# Nanobody variants against the sulfurtransferase GlpE

The target is thiosulfate sulfurtransferase GlpE from Peptostreptococcaceae.

Target sequence: MLIMNVNILNSRKISEMVKNNEFKLIIDLREEELYLVGHLPEAVNIPTGEINDNLEHIRSITNEGILLYCANGNQSVTVGKVLLLDGFNNIYSLANGIKNYKYELYK

Starting nanobody, numbered sequentially rather than by an antibody scheme: QLQLVESGGGLVQAGGSLRLSCTASGSSRYMGWFRQGPGKEREFVASINVYSGRTYYVDSVKGRFTISRDNAKNTLYLQMNSLKSEDTAVYYCAATSSAYIFGYDHWGKGTRVTVSS

A model of the two together, with the target as the first chain:
Amino acid sequence: MLIMNVNILNSRKISEMVKNNEFKLIIDLREEELYLVGHLPEAVNIPTGEINDNLEHIRSITNEGILLYCANGNQSVTVGKVLLLDGFNNIYSLANGIKNYKYELYK
Amino acid sequence: QLQLVESGGGLVQAGGSLRLSCTASGSSRYMGWFRQGPGKEREFVASINVYSGRTYYVDSVKGRFTISRDNAKNTLYLQMNSLKSEDTAVYYCAATSSAYIFGYDHWGKGTRVTVSS
């Protein structure tokens, strides 16, 4: 029985891990309109309000190696803690959110 | 209105293969397959991003099932190999009109797959 924390990583480390395909799933927690303007490479959109109703659907894809991000980094940490309490592992969050992401975004 | 028509279901022996098809009448961002076994809730099987081609699979089918799409025919496929009795289900084609990966708002009627021993 171990205490598990969300791994909060900065923009540079996240960009390196994205390039190396180290995440099994990357979730953009923002609303669709912001996602369509620009998102991290390979990210899928699951707005924060849809997470709790879809925990088993997310688990059917993976229960570990998930990067979460939002606009400023607060909601992604909160959602990450929910996932950890629900039995997920190796959860990551982008420090300061996508507003502070200095690397290539996709549309 | 986007319409989805599945075909290819049937009876197959365990260890066998089957290919499901789904013809779509319009555009979508994600297309996918869901299934519902007897007495169970509908579950995600596989999906594909129509534009990037990236695919997603539930763990229980990885290495056995392959989702693909023929853009010219606007047709989604599910190649199912090494079938097991637990794969017995009604398989549904589904599509999203939004970027939300789980926002499936268009559904086919389903095609039945029965895997016998």
């Amino acid at each position: 029985m171990l205490i598990m924390n969300v791994n909060i990583l900065n923009s540079r480390k996240i960009s390196e891990m994205v390039k190396n395909n180290e995440f099994k799933l990357i979730i953009d927690l923002r609303e669709e309109e912001l996602y369509l303007v620009g998102h991290l490479p390979e990210a899928v959109n699951i707005p924060t309000g849809e997470i709790n109703d879809n925990l088993e659907h997310i688990r059917s894809i993976t229960n570990e190696g998930i990067l979460l991000y939002c606009a400023n980094g607060n909601q992604s940490v909160t959602v990450g803690k929910v996932l950890l309490l629900d039995g997920f592992n190796n959860i990551y969050s982008l420090a300061n959110g996508i507003k502070n992401y200095k690397y290539e975004l996709y549309k | 209105q986007l319409q989805l028509v599945e075909s290819g279901g049937g009876l197959v022996q365990a260890g066998g293969s089957l290919r499901l098809s789904c013809t779509a009448s319009g555009s979508s961002r994600y297309m996918g397959w869901f299934r519902q076994g007897p007495g169970k809730e509908r579950e995600f099987v596989a999906s594909i991003n129509v534009y990037s081609g990236r695919t997603y699979y539930v763990d229980s089918v990885k290495g056995r099932f392959t989702i693909s799409r023929d853009n010219a025919k606007n047709t989604l496929y599910l190649q199912m190999n090494s079938l097991k009795s637990e794969d017995t289900a009604v398989y549904y084609c589904a599509a999203t009109s939004s970027a939300y990966i789980f926002g499936y708002d268009h559904w086919g009627k389903g095609t039945r797959v029965t895997v016998s021993s």

All structures and binding effects described here are computed, not measured.

## The CDR3 loop

True or false: Y100R+I101H would cost the starting nanobody, the first reference, some of its binding.

Prediction: True, binding is lost. In the reference, binder Tyr100 rests against target Ile46, Pro47 and Glu50 and hydrogen-bonds to Asn54. Binder Ile101 covers target Val44 and Ile46, and its backbone pairs with that of Asn45. The variant has no reliable pose, and the effects of its two mutations cannot be separated.

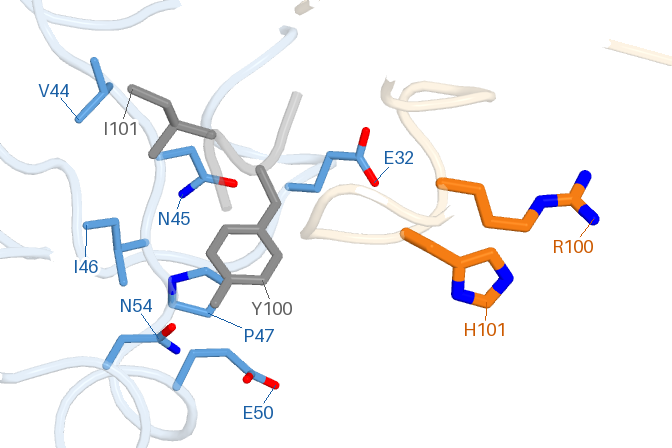
Y100R+I101H is laid onto the reference pose, with old side chains gray, new ones orange, and target residues including Val44, Ile46 and Glu50 blue. Throughout, dashed lines are the polar contacts of just the one model drawn; the text follows the consensus of the predictions, so the two can differ.

Should the F102L variant bind worse than the reference?

Prediction: Yes, worse. Binder Phe102 sits between Ile46, on a target strand, and Asn54, His57, Ile58 and Ile61, on a target helix. With leucine, the nanobody cannot be placed with confidence. Leucine is hydrophobic too, but it may fill this space less well than a broad, flat ring.

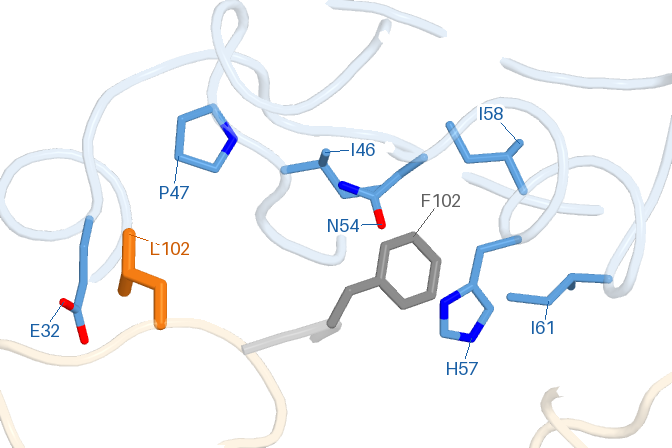
F102L is overlaid on the reference pose near target Ile46, His57, Ile58 and Ile61.

Would Y100K+F102Y tighten or loosen the grip on the target?

Prediction: Loosen it. A flexible, charged lysine replaces the ring lying against target Pro47 and Glu50, while the ring beside target Ile46 and Ile58 acquires a hydroxyl. Either change could be responsible, and the variant's contacts are too uncertain to settle which.

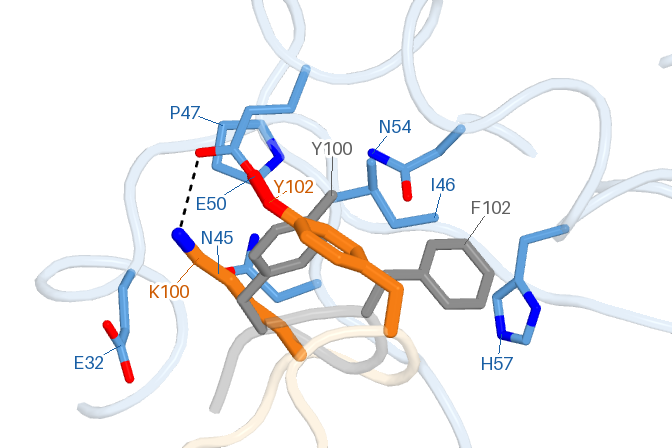
Y100K+F102Y is shown with target Ile46, Pro47, Glu50, Asn54 and His57.

True or false: A99K would weaken binding.

Prediction: True, it weakens. Binder Ala99 nestles against Glu32, Tyr35 and Leu36 of a target helix, and its backbone hydrogen-bonds to that glutamate. No dependable pose emerges with lysine. A nearby acidic residue is apparently not enough to make a long, positive side chain suit this spot.

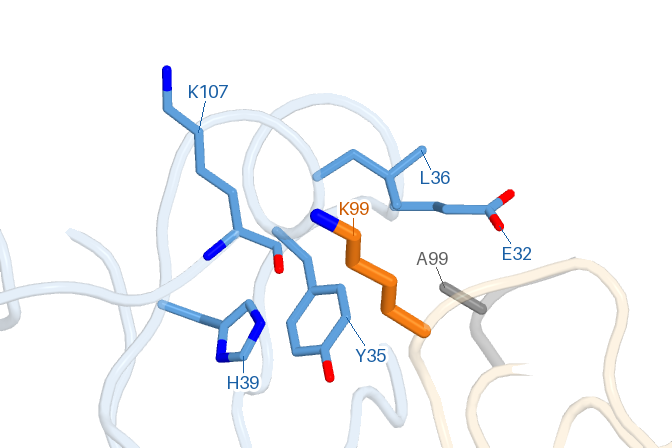
A99K appears beside target Glu32, Tyr35 and Leu36.

Is F102I expected to bind worse than the reference?

Prediction: Yes, it falls below the reference. The mutation removes the ring that spans target Ile46 and the helix carrying His57, leaving the binding mode unresolved. Together with the leucine result, this suggests that hydrophobicity alone does not satisfy binder position 102.

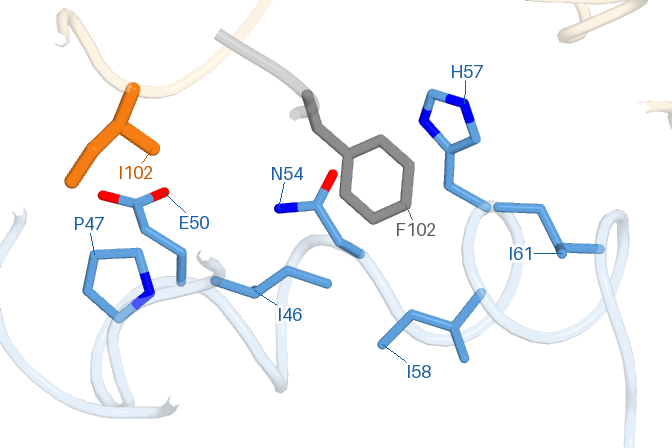
F102I is superimposed on the reference pose among target Ile46, Asn54, His57 and Ile58.

Would I101Y make the hold on the target tighter or looser?

Prediction: Looser. Binder Ile101 presents a purely nonpolar side chain to target Val44 and Ile46. Tyrosine brings a hydroxyl, which is costly to bury without a hydrogen-bond partner. That is a plausible cause, although there is no trustworthy pose to confirm it.

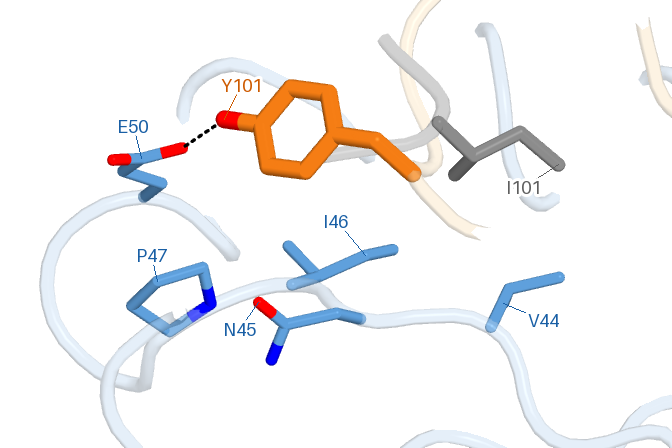
I101Y is drawn with target Val44, Asn45 and Ile46.

True or false: F102Y alone would cost the nanobody some binding.

Prediction: True, some binding is lost. Tyrosine keeps the ring of binder Phe102 and adds only a hydroxyl, yet the complex becomes uncertain. The site lined by target Ile46, Ile58 and Ile61 may lack the room or the polar partner that this group needs. The starting design remains the reference.

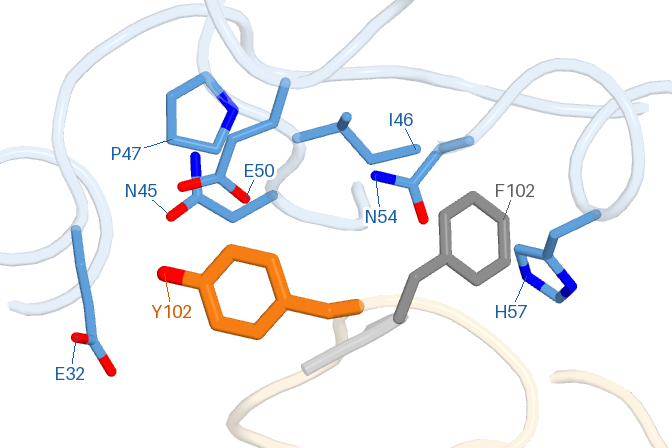
F102Y is seen near target Ile46, Asn54 and His57.

Should I101F bind the target less well than the reference?

Prediction: No, it should bind better. Like isoleucine, binder Phe101 touches target Val44 and Ile46 and keeps the backbone hydrogen bond to Asn45, but it also reaches target Ile61. The larger nonpolar surface probably covers this patch more fully, and the contrast with tyrosine points to the hydroxyl as that variant's problem.

Other binder residues adjust. Lys62 gains a hydrogen bond to the backbone of target Ile61. Tyr100 gives up target Ile46 and Asn54 for a hydrogen bond to Glu31 and contact with Glu32. I101F is carried forward in the new reference.

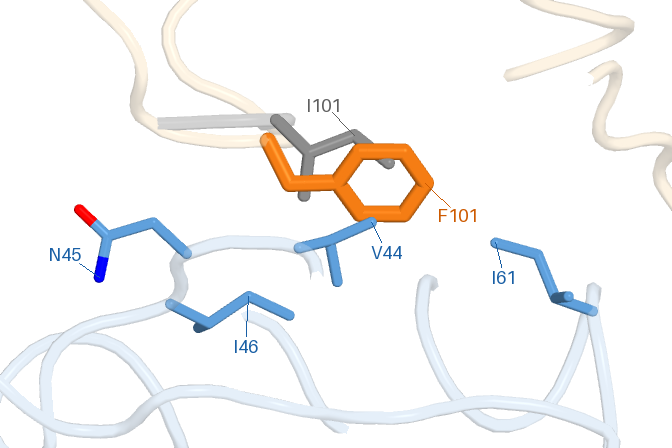
I101F is shown against target Val44, Asn45, Ile46 and Ile61.

With Phe101 in the binder, would F102I tighten or loosen the grip?

Prediction: Loosen it greatly. In this reference, binder Phe102 still lies between target Ile46 and the helix running through Asn54 to Ile61. Isoleucine again yields no convincing pose, so a ring at position 101 does not seem to stand in for the one at 102.

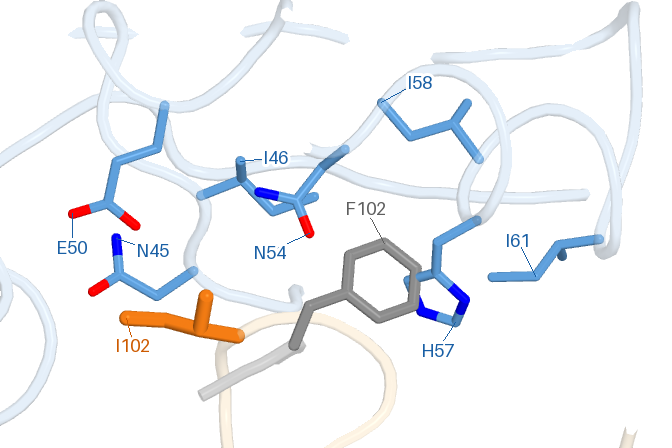
F102I appears among target Ile46, Asn54, His57, Ile58 and Ile61.

True or false: F102Y would reduce binding in the Phe101 background.

Prediction: True, and by a large margin. The reference's contacts with target Ile46, Ile58 and Ile61 give way to an ill-defined complex. Tyrosine now fares poorly in both backgrounds, which strengthens the inference that this site disfavors a polar tip on the ring.

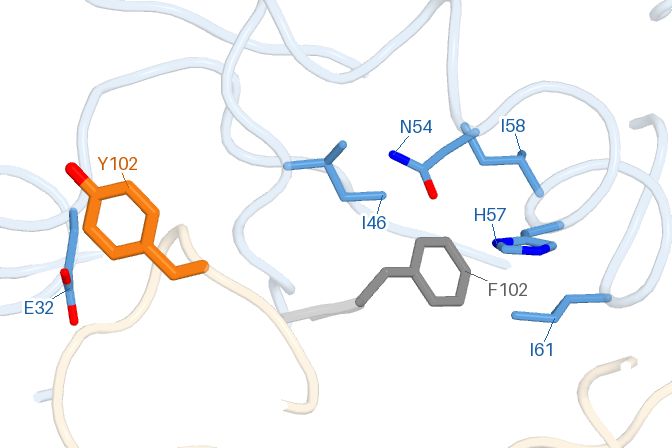
F102Y is laid onto the reference pose beside target Ile46, His57, Ile58 and Ile61.

Should the F101S variant be a weaker binder than the reference?

Prediction: Yes, far weaker. Small, polar serine is unlikely to cover target Val44, Ile46 and Ile61 as phenylalanine does, and the variant has no well-defined placement. Serine could in principle keep the backbone bond to target Asn45, so the loss suggests that the side chain's packing matters.

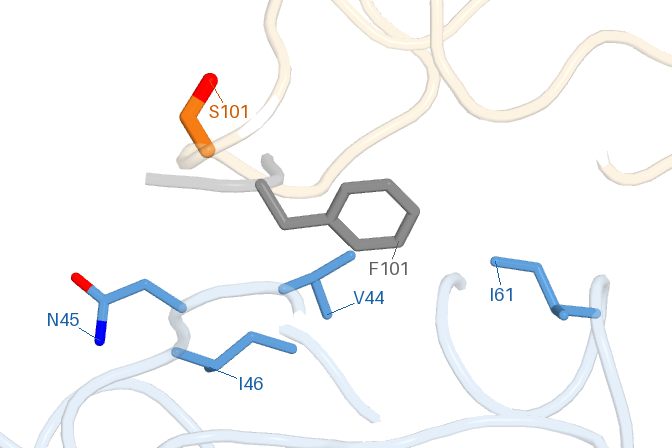
F101S is drawn with target Val44, Asn45, Ile46 and Ile61.

## The hydrophobic patch and its acidic rim

Would Y56F+F102W strengthen or weaken the hold on the target?

Prediction: Weaken it. Binder Phe56 keeps tyrosine's contacts with target Leu25 and Val44 and adds Ile61. Binder Trp102 retains most of phenylalanine's neighbors but loses target Ile58, perhaps because the bulkier ring seats differently.

Elsewhere, binder Asp59 loses its backbone bond to target Ser60, while binder Arg54 gains a hydrogen bond to the backbone of target Glu42. Binder Tyr100 shifts from target Glu31 and Glu32 back to Ile46 and Asn54. Neither mutation can be blamed individually.

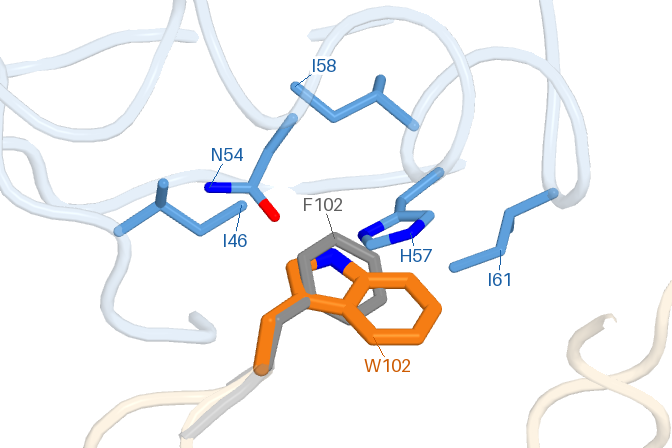
The F102W mutation is shown with target Ile46, Asn54, His57, Ile58 and Ile61.

True or false: A99Y would sacrifice some binding.

Prediction: True, binding drops. Binder Tyr99 meets the same target residues as alanine, namely Glu32, Tyr35 and Leu36, and keeps the backbone hydrogen bond. Its neighbor Tyr100 loses the bond to target Glu31. These contacts explain little, but with lysine also unfavorable, position 99 seems to prefer a small residue.

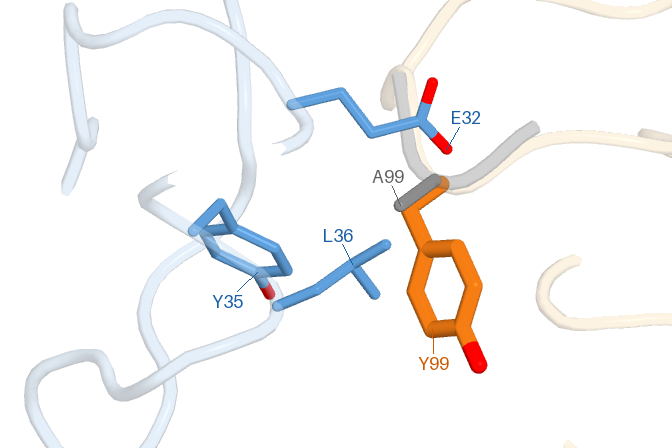
A99Y is seen beside target Glu32, Tyr35 and Leu36.

Is Y100R likely to bind worse than the reference?

Prediction: No, it should bind better. Binder Tyr100 hydrogen-bonds to target Glu31 and touches Glu32, Asn45 and Pro47. Arginine keeps the Glu32 and Pro47 contacts and forms a salt bridge with target Glu50. That charge pairing probably outweighs the losses, which include the contact between binder Phe102 and target Ile61.

The earlier variants with a positive residue here each lacked Phe101 and carried a second mutation, which may have masked any benefit. Y100R joins I101F in the reference.

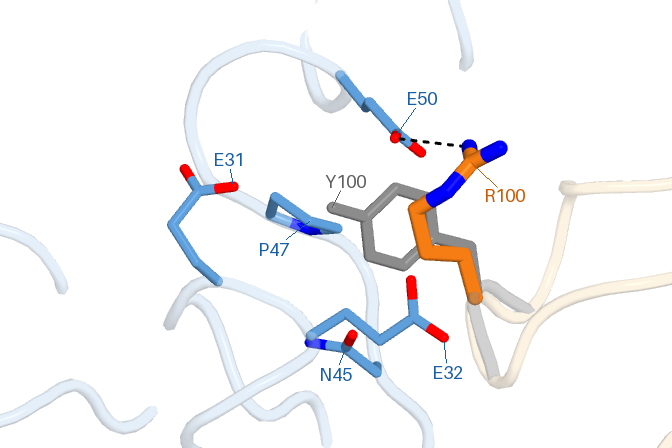
Y100R appears with target Glu31, Glu32, Asn45, Pro47 and Glu50.

## The interface edge around CDR1 and CDR2

Would R29F tighten or loosen the grip on the target?

Prediction: Loosen it sharply. Binder Arg29 only grazes target Tyr35 and Leu36, yet the phenylalanine variant cannot be positioned reliably. Such slight contacts do not account for so large a change.

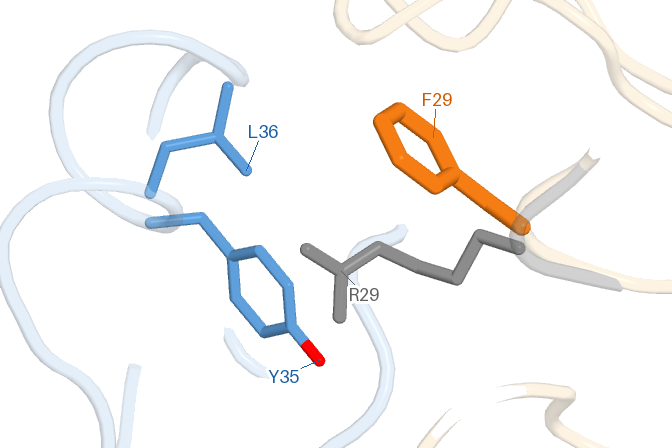
R29F is overlaid on the reference pose near target Tyr35 and Leu36.

True or false: R29F+Y51K would cost the nanobody some of its binding.

Prediction: False, it gains binding. Binder Tyr51 has no consistent target partner, whereas Lys51 hydrogen-bonds to the backbone of target Lys107. Binder Phe29 merely brushes target Leu36, and binder Lys62 loses its bond to target Ile61.

Since R29F alone is unfavorable, Y51K makes the difference here, possibly by anchoring this edge to a target loop. Y51K is not tried alone, so whether Phe29 helps alongside it is unknown. Both mutations enter the reference.

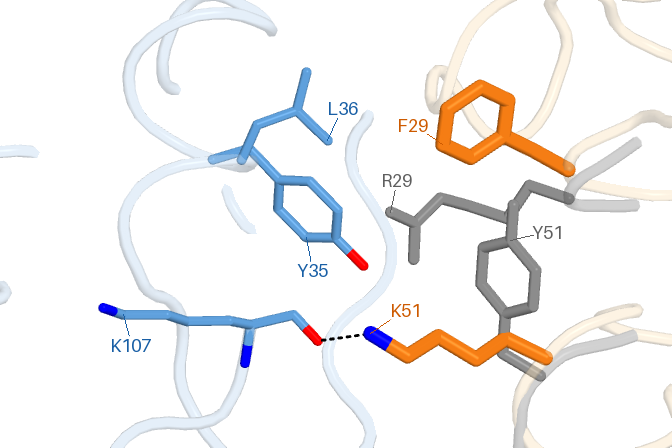
R29F+Y51K is drawn with target Tyr35, Leu36 and Lys107.

Should Y30R+S98K bind worse than the reference?

Prediction: Yes, much worse. Binder Tyr30 lightly touches target Tyr35 and Val44, and arginine keeps only the faint Val44 contact. Binder Lys98 lies against target Glu32, which serine hardly reaches, but forms no salt bridge. These modest changes leave the large loss unexplained, and it cannot be assigned to either mutation. Neither is kept.

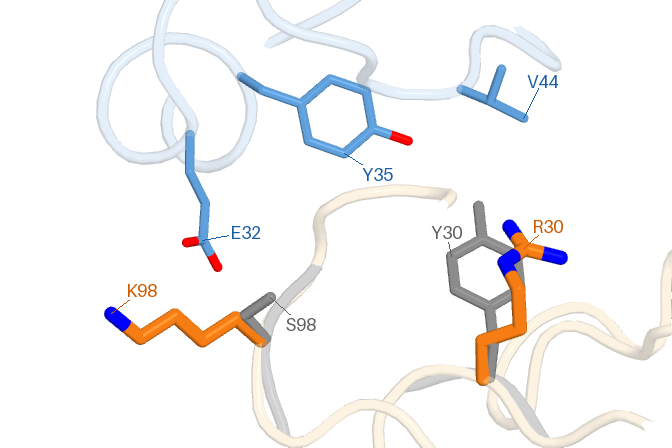
Y30R+S98K is shown near target Glu32, Tyr35 and Val44.

## The whole interface

The best design overall carries R29F+Y51K+Y100R+I101F. It is predicted to bind far better than the starting nanobody, and its interface is modelled with confidence.

Final sequence: QLQLVESGGGLVQAGGSLRLSCTASGSSFYMGWFRQGPGKEREFVASINVKSGRTYYVDSVKGRFTISRDNAKNTLYLQMNSLKSEDTAVYYCAATSSARFFGYDHWGKGTRVTVSS

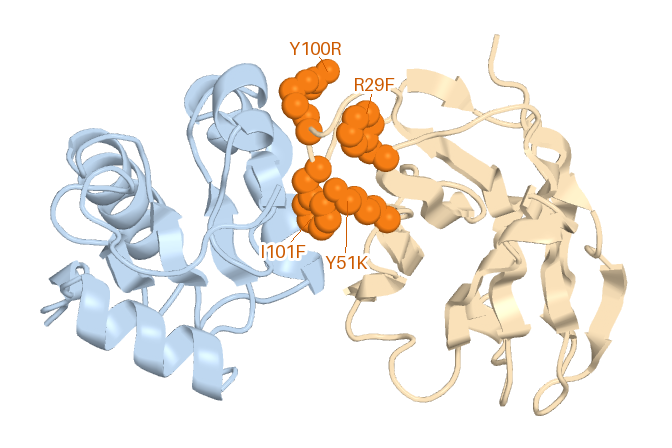
The final complex shows the target in pale blue and the binder in pale orange, with side chains that differ from the start as orange spheres.

The predictions favor phenylalanine at both binder positions 101 and 102. Phe101 covers target Val44, Ile46 and Ile61 while its backbone pairs with Asn45, and Phe102 fits between target Ile46 and the His57 helix. Beside them, the preferred residues are arginine at 100, within reach of target Glu50, and a small alanine at 99. At the edge, lysine at 51 is favored, at least together with Phe29.

The modelled interface also rests on binder Phe34 and Phe44 against target His57, binder Arg54 paired with target Glu42, binder Tyr56 on target Val44, and binder Val58 and Asp59 at target Ser60. None of these is varied alone, so their preferences remain open.

The predictions argue against serine or tyrosine at 101, against leucine, isoleucine or tyrosine at 102, and against large side chains at 99. They also give no support to adding positive charge indiscriminately: where it is favored, the new side chain has a specific partner on the target.